# Designing an antibody against a DUF4357 domain

A site rich in arginine and lysine poses a chemical problem: its charges and exposed backbone groups are comfortable in water, and a binder that covers them must offer partners in return. Here the target is a bacterial DUF4357 domain-containing protein, and the binder is an antibody Fv. Every structure and outcome below is computed, so any effect on binding is a prediction and has not been measured.

Target: ITDAEGQVLLGNKPENTDSKVIHFTYSIFEATARAVYKPSDGTWTVIAGSTALNRHMVIMDNGVVLRRRRYLAEGRMRLREDGLLEYVQNIVYNSPTTAAQDIVGGARNGWTSWVDSEGNLARIYKPESPVVKPRPRTKNKVAEQATE

Starting design: VH: QVQLVQSGAEVKKPGSSVKVSCKASGGSIKGYSVGWVRQAPGQGLEWVGSVVPARDRTNYARKFQGRVTITADKSSNIAYMELTSLRFEDTAVYYCARELSTNPRRDSSGDDDNTEVWGQGTTVTVSS VL: QSALTQPPSASGSPGQSVTISCTGTYNDFGSGNFISWYQQHAGKVPKLMIFEDSSRASGVPDRFSGSKSGNTASLTVSGLQAEDEADYYCSSSDEITDLHVFGGGTKLTVL

A model of the two together, with the target as the first chain:
Amino acid sequence: ITDAEGQVLLGNKPENTDSKVIHFTYSIFEATARAVYKPSDGTWTVIAGSTALNRHMVIMDNGVVLRRRRYLAEGRMRLREDGLLEYVQNIVYNSPTTAAQDIVGGARNGWTSWVDSEGNLARIYKPESPVVKPRPRTKNKVAEQATE
Amino acid sequence: QVQLVQSGAEVKKPGSSVKVSCKASGGSIKGYSVGWVRQAPGQGLEWVGSVVPARDRTNYARKFQGRVTITADKSSNIAYMELTSLRFEDTAVYYCARELSTNPRRDSSGDDDNTEVWGQGTTVTVSS
Amino acid sequence: QSALTQPPSASGSPGQSVTISCTGTYNDFGSGNFISWYQQHAGKVPKLMIFEDSSRASGVPDRFSGSKSGNTASLTVSGLQAEDEADYYCSSSDEITDLHVFGGGTKLTVL
């Protein structure tokens, strides 16, 4: 592989050092999903071929509905003949919760949903949270809203 | 099949300390959050704090900050809650609970991840 | 951090539906917060009924349902039966801070 100047690109930025990622699965009803967690930047990538339930719980926030409609329209997801949704492409999320919610079609705590190869919950990899309680107004700026 | 068995009832004087144990059998607490909840006589449930034993990570309700220490020994499968500077208002039943998993294929050891597991409770009475 | 607000009591006759409310602030109901509901019969250990806003715990009949809208969560018990007489508590868990809070509890009486 060469760049536009014809030079061999050895070590694209070490964005692909696998020793810095953790592999997870989430299986719920008929759906099975795989994700790669990169602690250095907090990203959760759901891997193409993963499946999700084609449903929306009545009380689900609109984010799941809007994201999955967009992914279907863009061809990043497709509806399979068996009724499941399928990830046609890798999709990057900024939290395991947002990823898990797109898999189940409703509210879901991702830290208790994704499981590593040894059977551990993603919970054990969660970054430390602040010990001091956040002030009420600062909490409503959770990063999940920034990653849509 | 997972069970949490707590230590026995305690009677303590004001100003002293109590340490309640919570031992799991039939399943592990290592990779789960283990929470502590209390209930004073005739009152509601009150969250005290939690620990994730695999990370030795703790969180405490503001009301108990500075007086509570929650620990775990993941090799013995026991969580502990210690409350210091006891007051009459600390008289309550103290429960431990292990969170559920929402991934039903997590564990084939007979551990039922679809259930939040609660201990039987430990009565702590603070009296002079 | 203040407890979530629940009515202190609720009642209904067998076969009816009863809804118990649980109200808090955005810090209790905003993004990253999950609502649970617990049932506690007199003298017994609490039992998780609903988790993550609307999911039923294992073994909980489908006549128990949970919902969340704005800063209010609701537990609805349809087809009310005598064994539903108990105290009911909501709770909010905060995925960001890992802190939890309970509501004050509601005594449900089956008439």

Heavy- and light-chain residues carry the prefixes H: and L:, and target residues carry none. Numbering is sequential along each chain, with no antibody scheme applied. Each variant is compared with the template, the best design up to that point.

## The basic residues Lys139 and Arg123

We begin with L:D94T/L:T97S. In the template, L:Asp94 forms a salt bridge with Lys139, while L:Thr97 grazes Ser129 and Pro130. The variant ranks worse. L:Thr94 finds no lasting partner, L:Ser97 only brushes Ser129, and the pose moves. Losing the charge pair is a plausible cause, though the swaps are not separated.

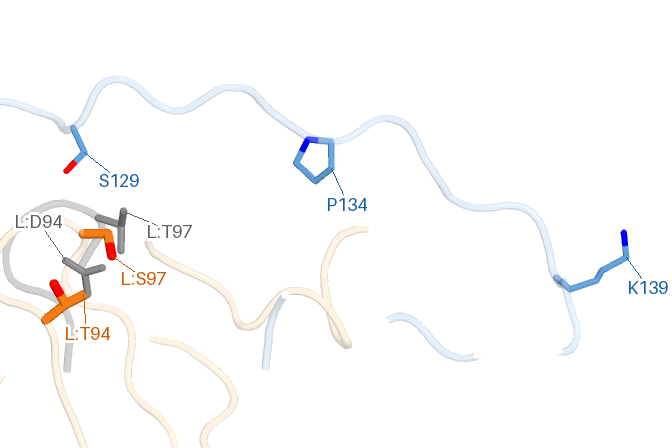
L:D94T/L:T97S near Ser129, Pro134 and Lys139, with old side chains in gray, new ones in orange and target residues in blue. The close-ups each come from a single predicted structure, whose polar contacts are dashed; the discussion ignores those that don't recur across predictions.

In H:S33L/H:R106V/L:L99K, H:Ser33 starts out just reaching Arg123, and L:Leu99 has no steady contact. H:Arg106 lies against Val115, Gly119 and Leu121 and hydrogen-bonds to the Gly119 backbone. This combination ranks better and becomes the template. In a shifted pose, H:Leu33 packs against Arg123, while H:Val106 and L:Lys99 hold no contact. Arginine has a hydrocarbon stem that leucine can cover, which may explain the gain.

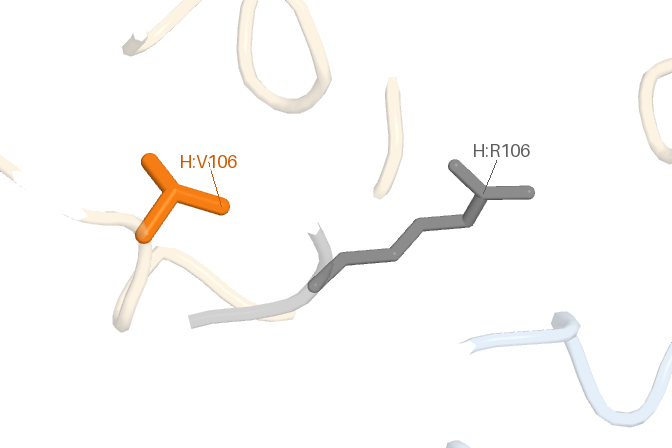
H:R106V, with the old binder laid onto the new pose and no target residue near enough to draw.

## CDR-H3 and the target's strands

Next comes H:N103D/L:G30L/L:D98N. H:Asn103 nestles among Tyr26, Ser113 and Val115 and bonds to the Ser113 backbone. L:Asp98 pairs with Arg123 and Lys126, and L:Gly30 has no regular partner. The result ranks far worse, with no reliable pose to inspect. Aspartate lacks asparagine's side-chain donor, and neutralizing L:Asp98 removes a countercharge; either could be costly.

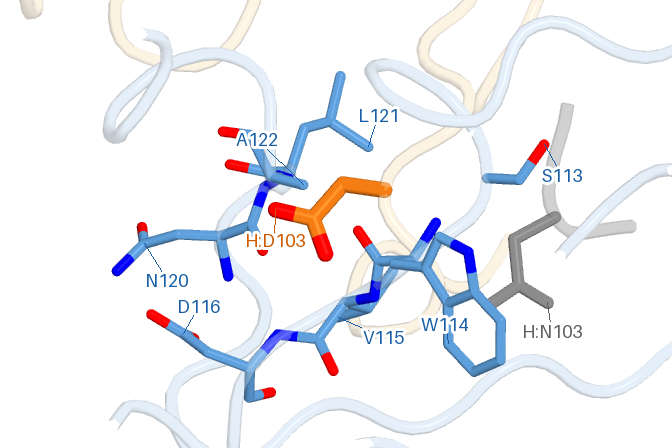
H:N103D laid onto the earlier pose, near Ser113, Trp114, Val115 and Leu121.

H:E99D/H:R105S alters the glutamate that forms a salt bridge with Arg123 and the arginine resting on Ser27. It ranks far worse. H:Asp99 hardly reaches Arg123, and H:Ser105 only skims Tyr26. Aspartate keeps the charge but is one methylene shorter, so reach probably matters, although the lost packing may contribute.

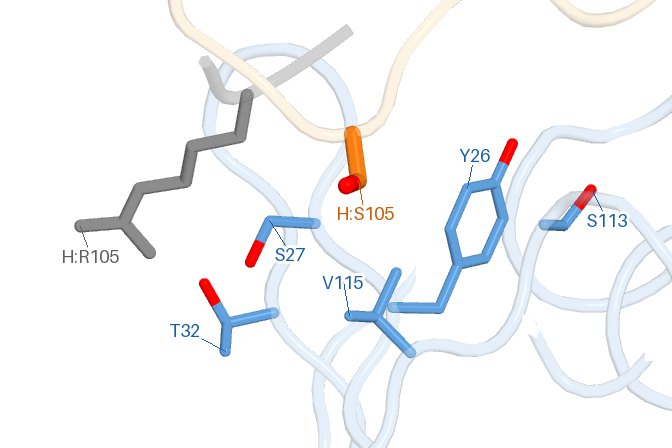
H:R105S near Tyr26, Ser27, Ser113 and Val115.

With H:L100M/H:T115Q, the outgoing leucine brushes Thr112 and the threonine makes no steady contact. The pair ranks better and is carried forward. The new side chains engage the target no more than the old, but H:Asn103 gains a hydrogen bond to the Ser27 backbone. Any benefit seems indirect, perhaps through loop shape.

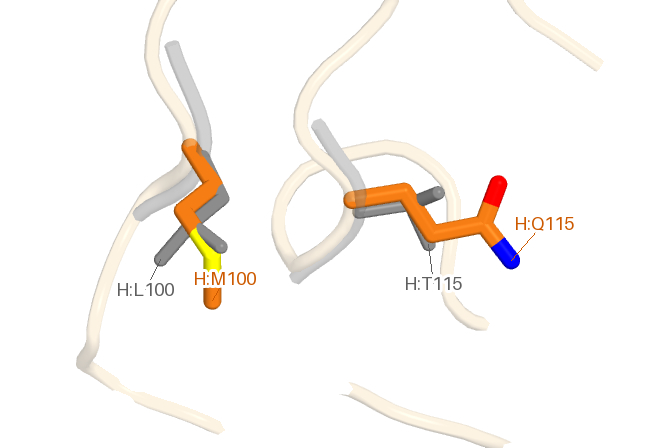
H:L100M/H:T115Q, with no target residue within drawing range.

## Around Ala107, Arg108 and Thr112

H:G31L/L:F34W enlarges a glycine lying close to Leu121, Arg123 and Ile124, and a phenylalanine seated on Thr97, Ala107, Arg108 and Asn109. Against the template it ranks far worse. L:Trp34 keeps the same partners and H:Leu31 meets Asn120 and Ile124, but the pose shifts. H:Ala54 loses Ile124, and L:Ser55 loses its bond to Arg108. The added bulk may displace useful neighbors.

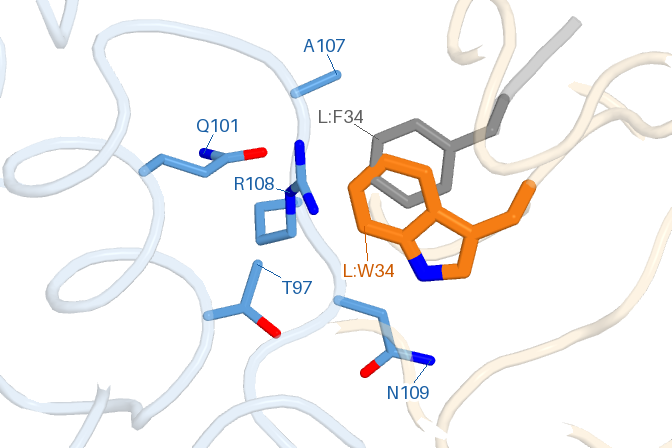
L:F34W among Thr97, Gln101, Ala107, Arg108 and Asn109.

Consider H:S101T/L:I96V. H:Ser101 lightly touches Thr112 and Leu121, while L:Ile96 rests on Pro130 and bonds to Ser129 through its backbone. This variant ranks worse. H:Thr101 gains a bond to the Thr112 backbone, and L:Val96 keeps Pro130 while its backbone bond moves to Lys126. However, H:Thr102 loses hydrogen bonds to Thr112 and H:Pro104 leaves Ile28, suggesting a disturbed CDR-H3.

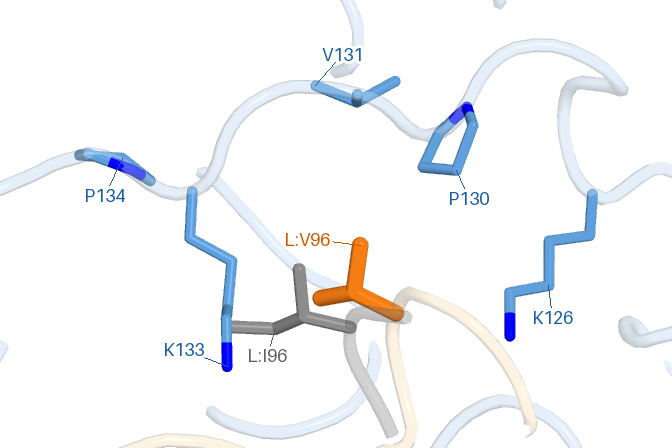
L:I96V near Lys126, Pro130 and Val131.

H:S101N/L:S55Y replaces the same heavy-chain serine and the light-chain serine that bonds to Arg108. It too ranks worse. H:Asn101 packs against Leu121, and L:Tyr55 lies on Ala107 and bonds to its backbone. These additions apparently fail to repay the lost serine bond and the packing of L:Glu52 on Asn109.

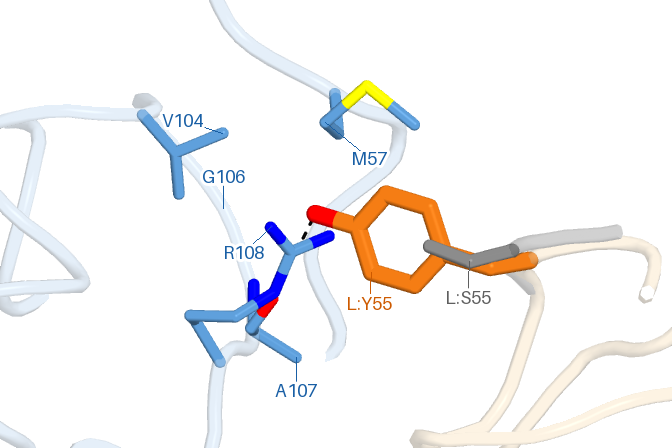
L:S55Y near Met57, Ala107 and Arg108.

In H:M100I/L:N33K, both outgoing residues make glancing contacts, the methionine with Thr112 and the asparagine with Lys133. The ranking is worse. H:Ile100 still grazes Thr112, but L:Lys33 has no partner, and nearby light-chain contacts with Lys133 and Pro136 disappear. A new positive charge may be unwelcome beside this basic stretch.

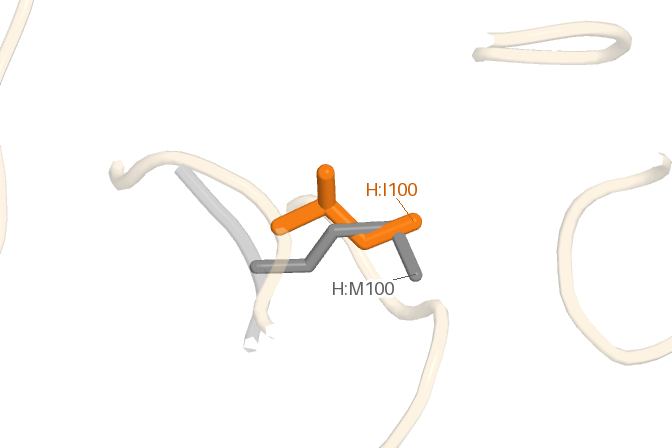
H:M100I, with no target residue close enough to show.

## CDR-H1 and the central polar contacts

H:G31W/L:S54I/L:D98E revisits the glycine beside Ile124 and changes a serine that grazes Met57. It also lengthens the aspartate engaging Arg123, Lys126 and Ser129. The design ranks far worse and yields no trustworthy pose. Crowding by tryptophan or a misplaced carboxylate could be responsible, but no contacts are available to decide.

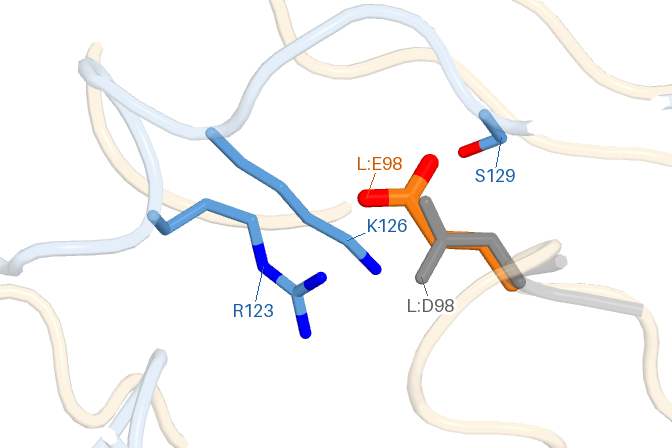
L:D98E laid onto the earlier pose, with Arg123, Lys126 and Ser129.

H:L33F/H:N103V changes the leucine on Arg123 and the asparagine that, by now, bonds to the backbones of Thr25, Ser27 and Ser113. This pair also ranks far worse, again without a credible pose. Like aspartate, valine cannot donate side-chain hydrogen bonds, which points to a need for the amide. The larger ring at H:33 remains another suspect.

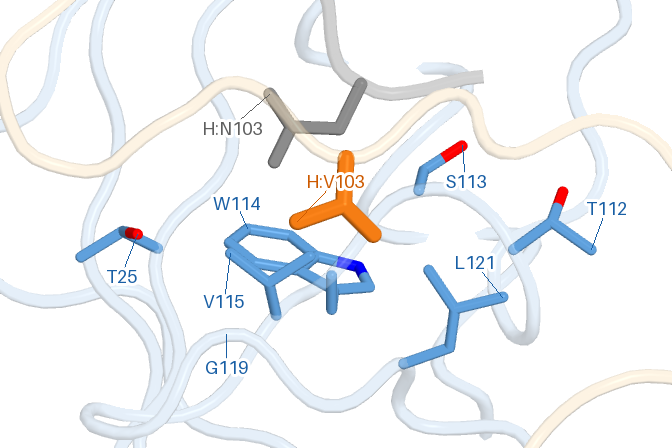
H:N103V laid onto the earlier pose, near Thr25, Ser113 and Val115.

For H:T102S/H:N114S, the threonine initially packs on Arg108 and hydrogen-bonds with Thr112 and Ser113, while the asparagine has no stable contact. The variant ranks about level, so the template stays. H:Ser102 retains the backbone pairing and a further bond with Thr112, though the Arg108 packing and some H:Asn103 contacts go. The methyl group seems dispensable while the hydroxyl and backbone remain.

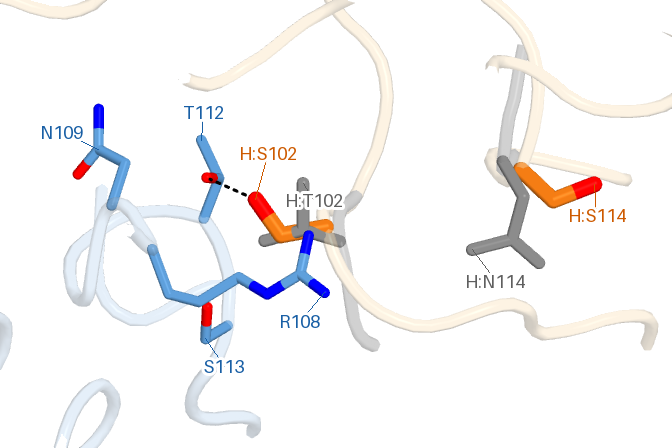
H:T102S/H:N114S, with Arg108, Asn109, Thr112 and Ser113.

## The flanks: CDR-L1, CDR-L2 and CDR-H2

L:F34L/L:S55A trims the ring covering Thr97 and Ala107 through Asn109, and removes the hydroxyl bonded to Arg108. It ranks worse. L:Leu34 reaches only Asn109, and L:Ala55 holds nothing. Both swaps strip contacts from one patch, so they may share the cost.

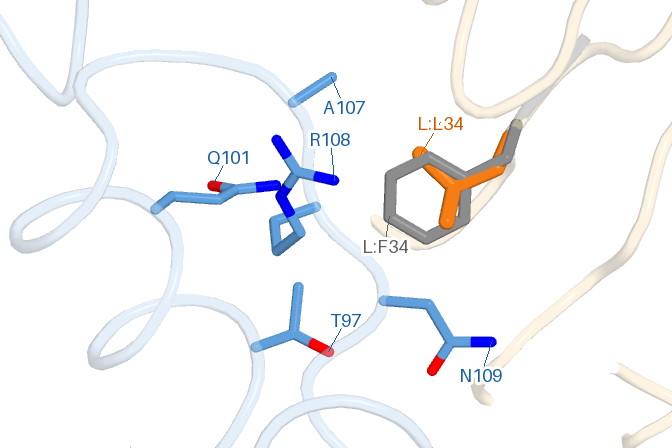
L:F34L beside Thr97, Ala107, Arg108 and Asn109.

In H:R55I/H:V106R, H:Arg55 initially rests on Ile124 and bonds to the Ile124 and Lys126 backbones. H:Val106, which has no steady partner, returns to the starting arginine. This variant ranks better and takes over as the template. H:Ile55 keeps the Ile124 packing, H:Arg106 makes no lasting contact, and the L:Ile96 backbone gains a bond to Lys126. A neutral hydrophobic group may suit Ile124 better than a cation does so near Arg123 and Lys126.

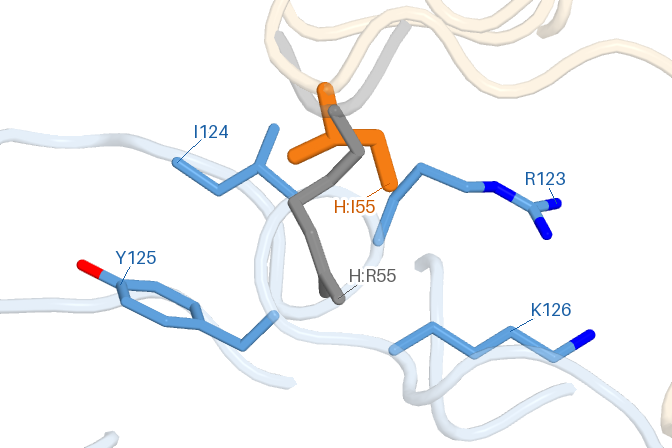
H:R55I near Arg123, Ile124, Tyr125 and Lys126.

L:Y26S/L:N27Y moves an aromatic ring one place along CDR-L1, where the tyrosine lies on Arg137 and the asparagine grazes it. The ranking is essentially unchanged, and the template is kept. L:Ser26 brushes Pro136, while L:Tyr27 packs on Arg135 and makes a backbone bond to Lys133. One arginine contact appears to substitute for another.

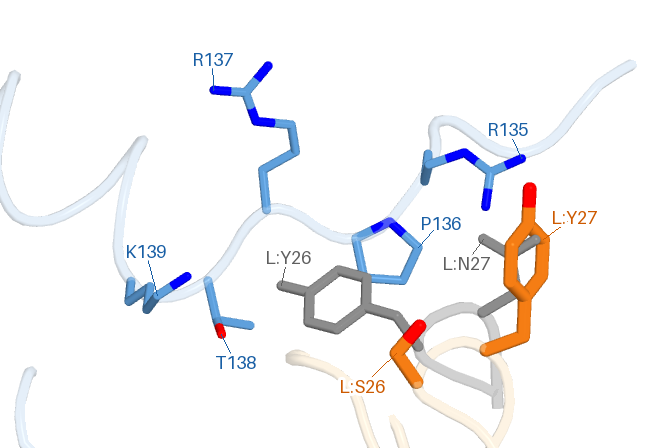
L:Y26S/L:N27Y along the stretch from Arg135 to Lys139.

H:G31R/L:T97E places charges at the glycine near Leu121, Arg123 and Ile124 and at the threonine skimming Ser129. It ranks worse. H:Arg31 packs and hydrogen-bonds with Asn120, and L:Glu97 remains marginal. H:Ala54 loses Ile124, as it does with leucine at H:31, and L:Phe34 loses the target's Thr97. Crowding at H:31 fits every replacement tried there, although each came with other swaps.

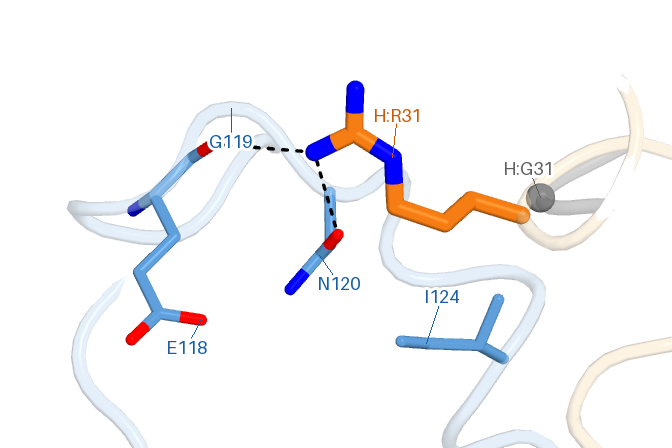
H:G31R near Glu118, Gly119, Asn120 and Ile124.

## What this target wants

The best design is the template produced by H:R55I/H:V106R. It carries H:S33L/H:R55I/H:L100M/H:T115Q/L:L99K, ranks far better than the start and has a confidently predicted interface.

Final design: VH: QVQLVQSGAEVKKPGSSVKVSCKASGGSIKGYLVGWVRQAPGQGLEWVGSVVPAIDRTNYARKFQGRVTITADKSSNIAYMELTSLRFEDTAVYYCAREMSTNPRRDSSGDDDNQEVWGQGTTVTVSS VL: QSALTQPPSASGSPGQSVTISCTGTYNDFGSGNFISWYQQHAGKVPKLMIFEDSSRASGVPDRFSGSKSGNTASLTVSGLQAEDEADYYCSSSDEITDKHVFGGGTKLTVL

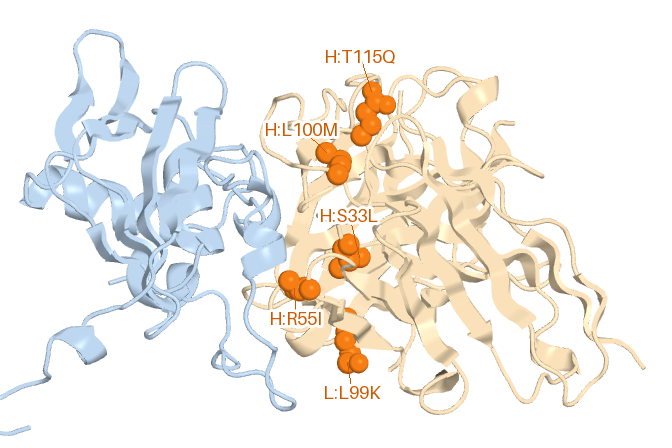
The whole final complex, with the target pale blue, the binder pale orange and side chains that differ from the start as orange spheres.

No swap is tested alone, so these preferences are inferences. The predictions favor well-placed acids facing the basic residues: H:Glu99 at Arg123, L:Asp98 at Arg123 and Lys126, and L:Glu52 at Arg108. Beside them they favor aliphatic packing, with H:Leu33 on Arg123 and H:Ile55 on Ile124.

In CDR-H3, they favor serine at H:101, a small hydroxyl side chain at H:102 against Thr112, and an amide at H:103 for the Ser113 backbone. The Ala107 to Asn109 patch is best served by phenylalanine at L:34 and serine at L:55, while the Arg135 to Arg137 edge tolerates rearrangement.

They disfavor adding a side chain at H:31, resizing or neutralizing the central acids, and gaining a new contact at the expense of established neighbors.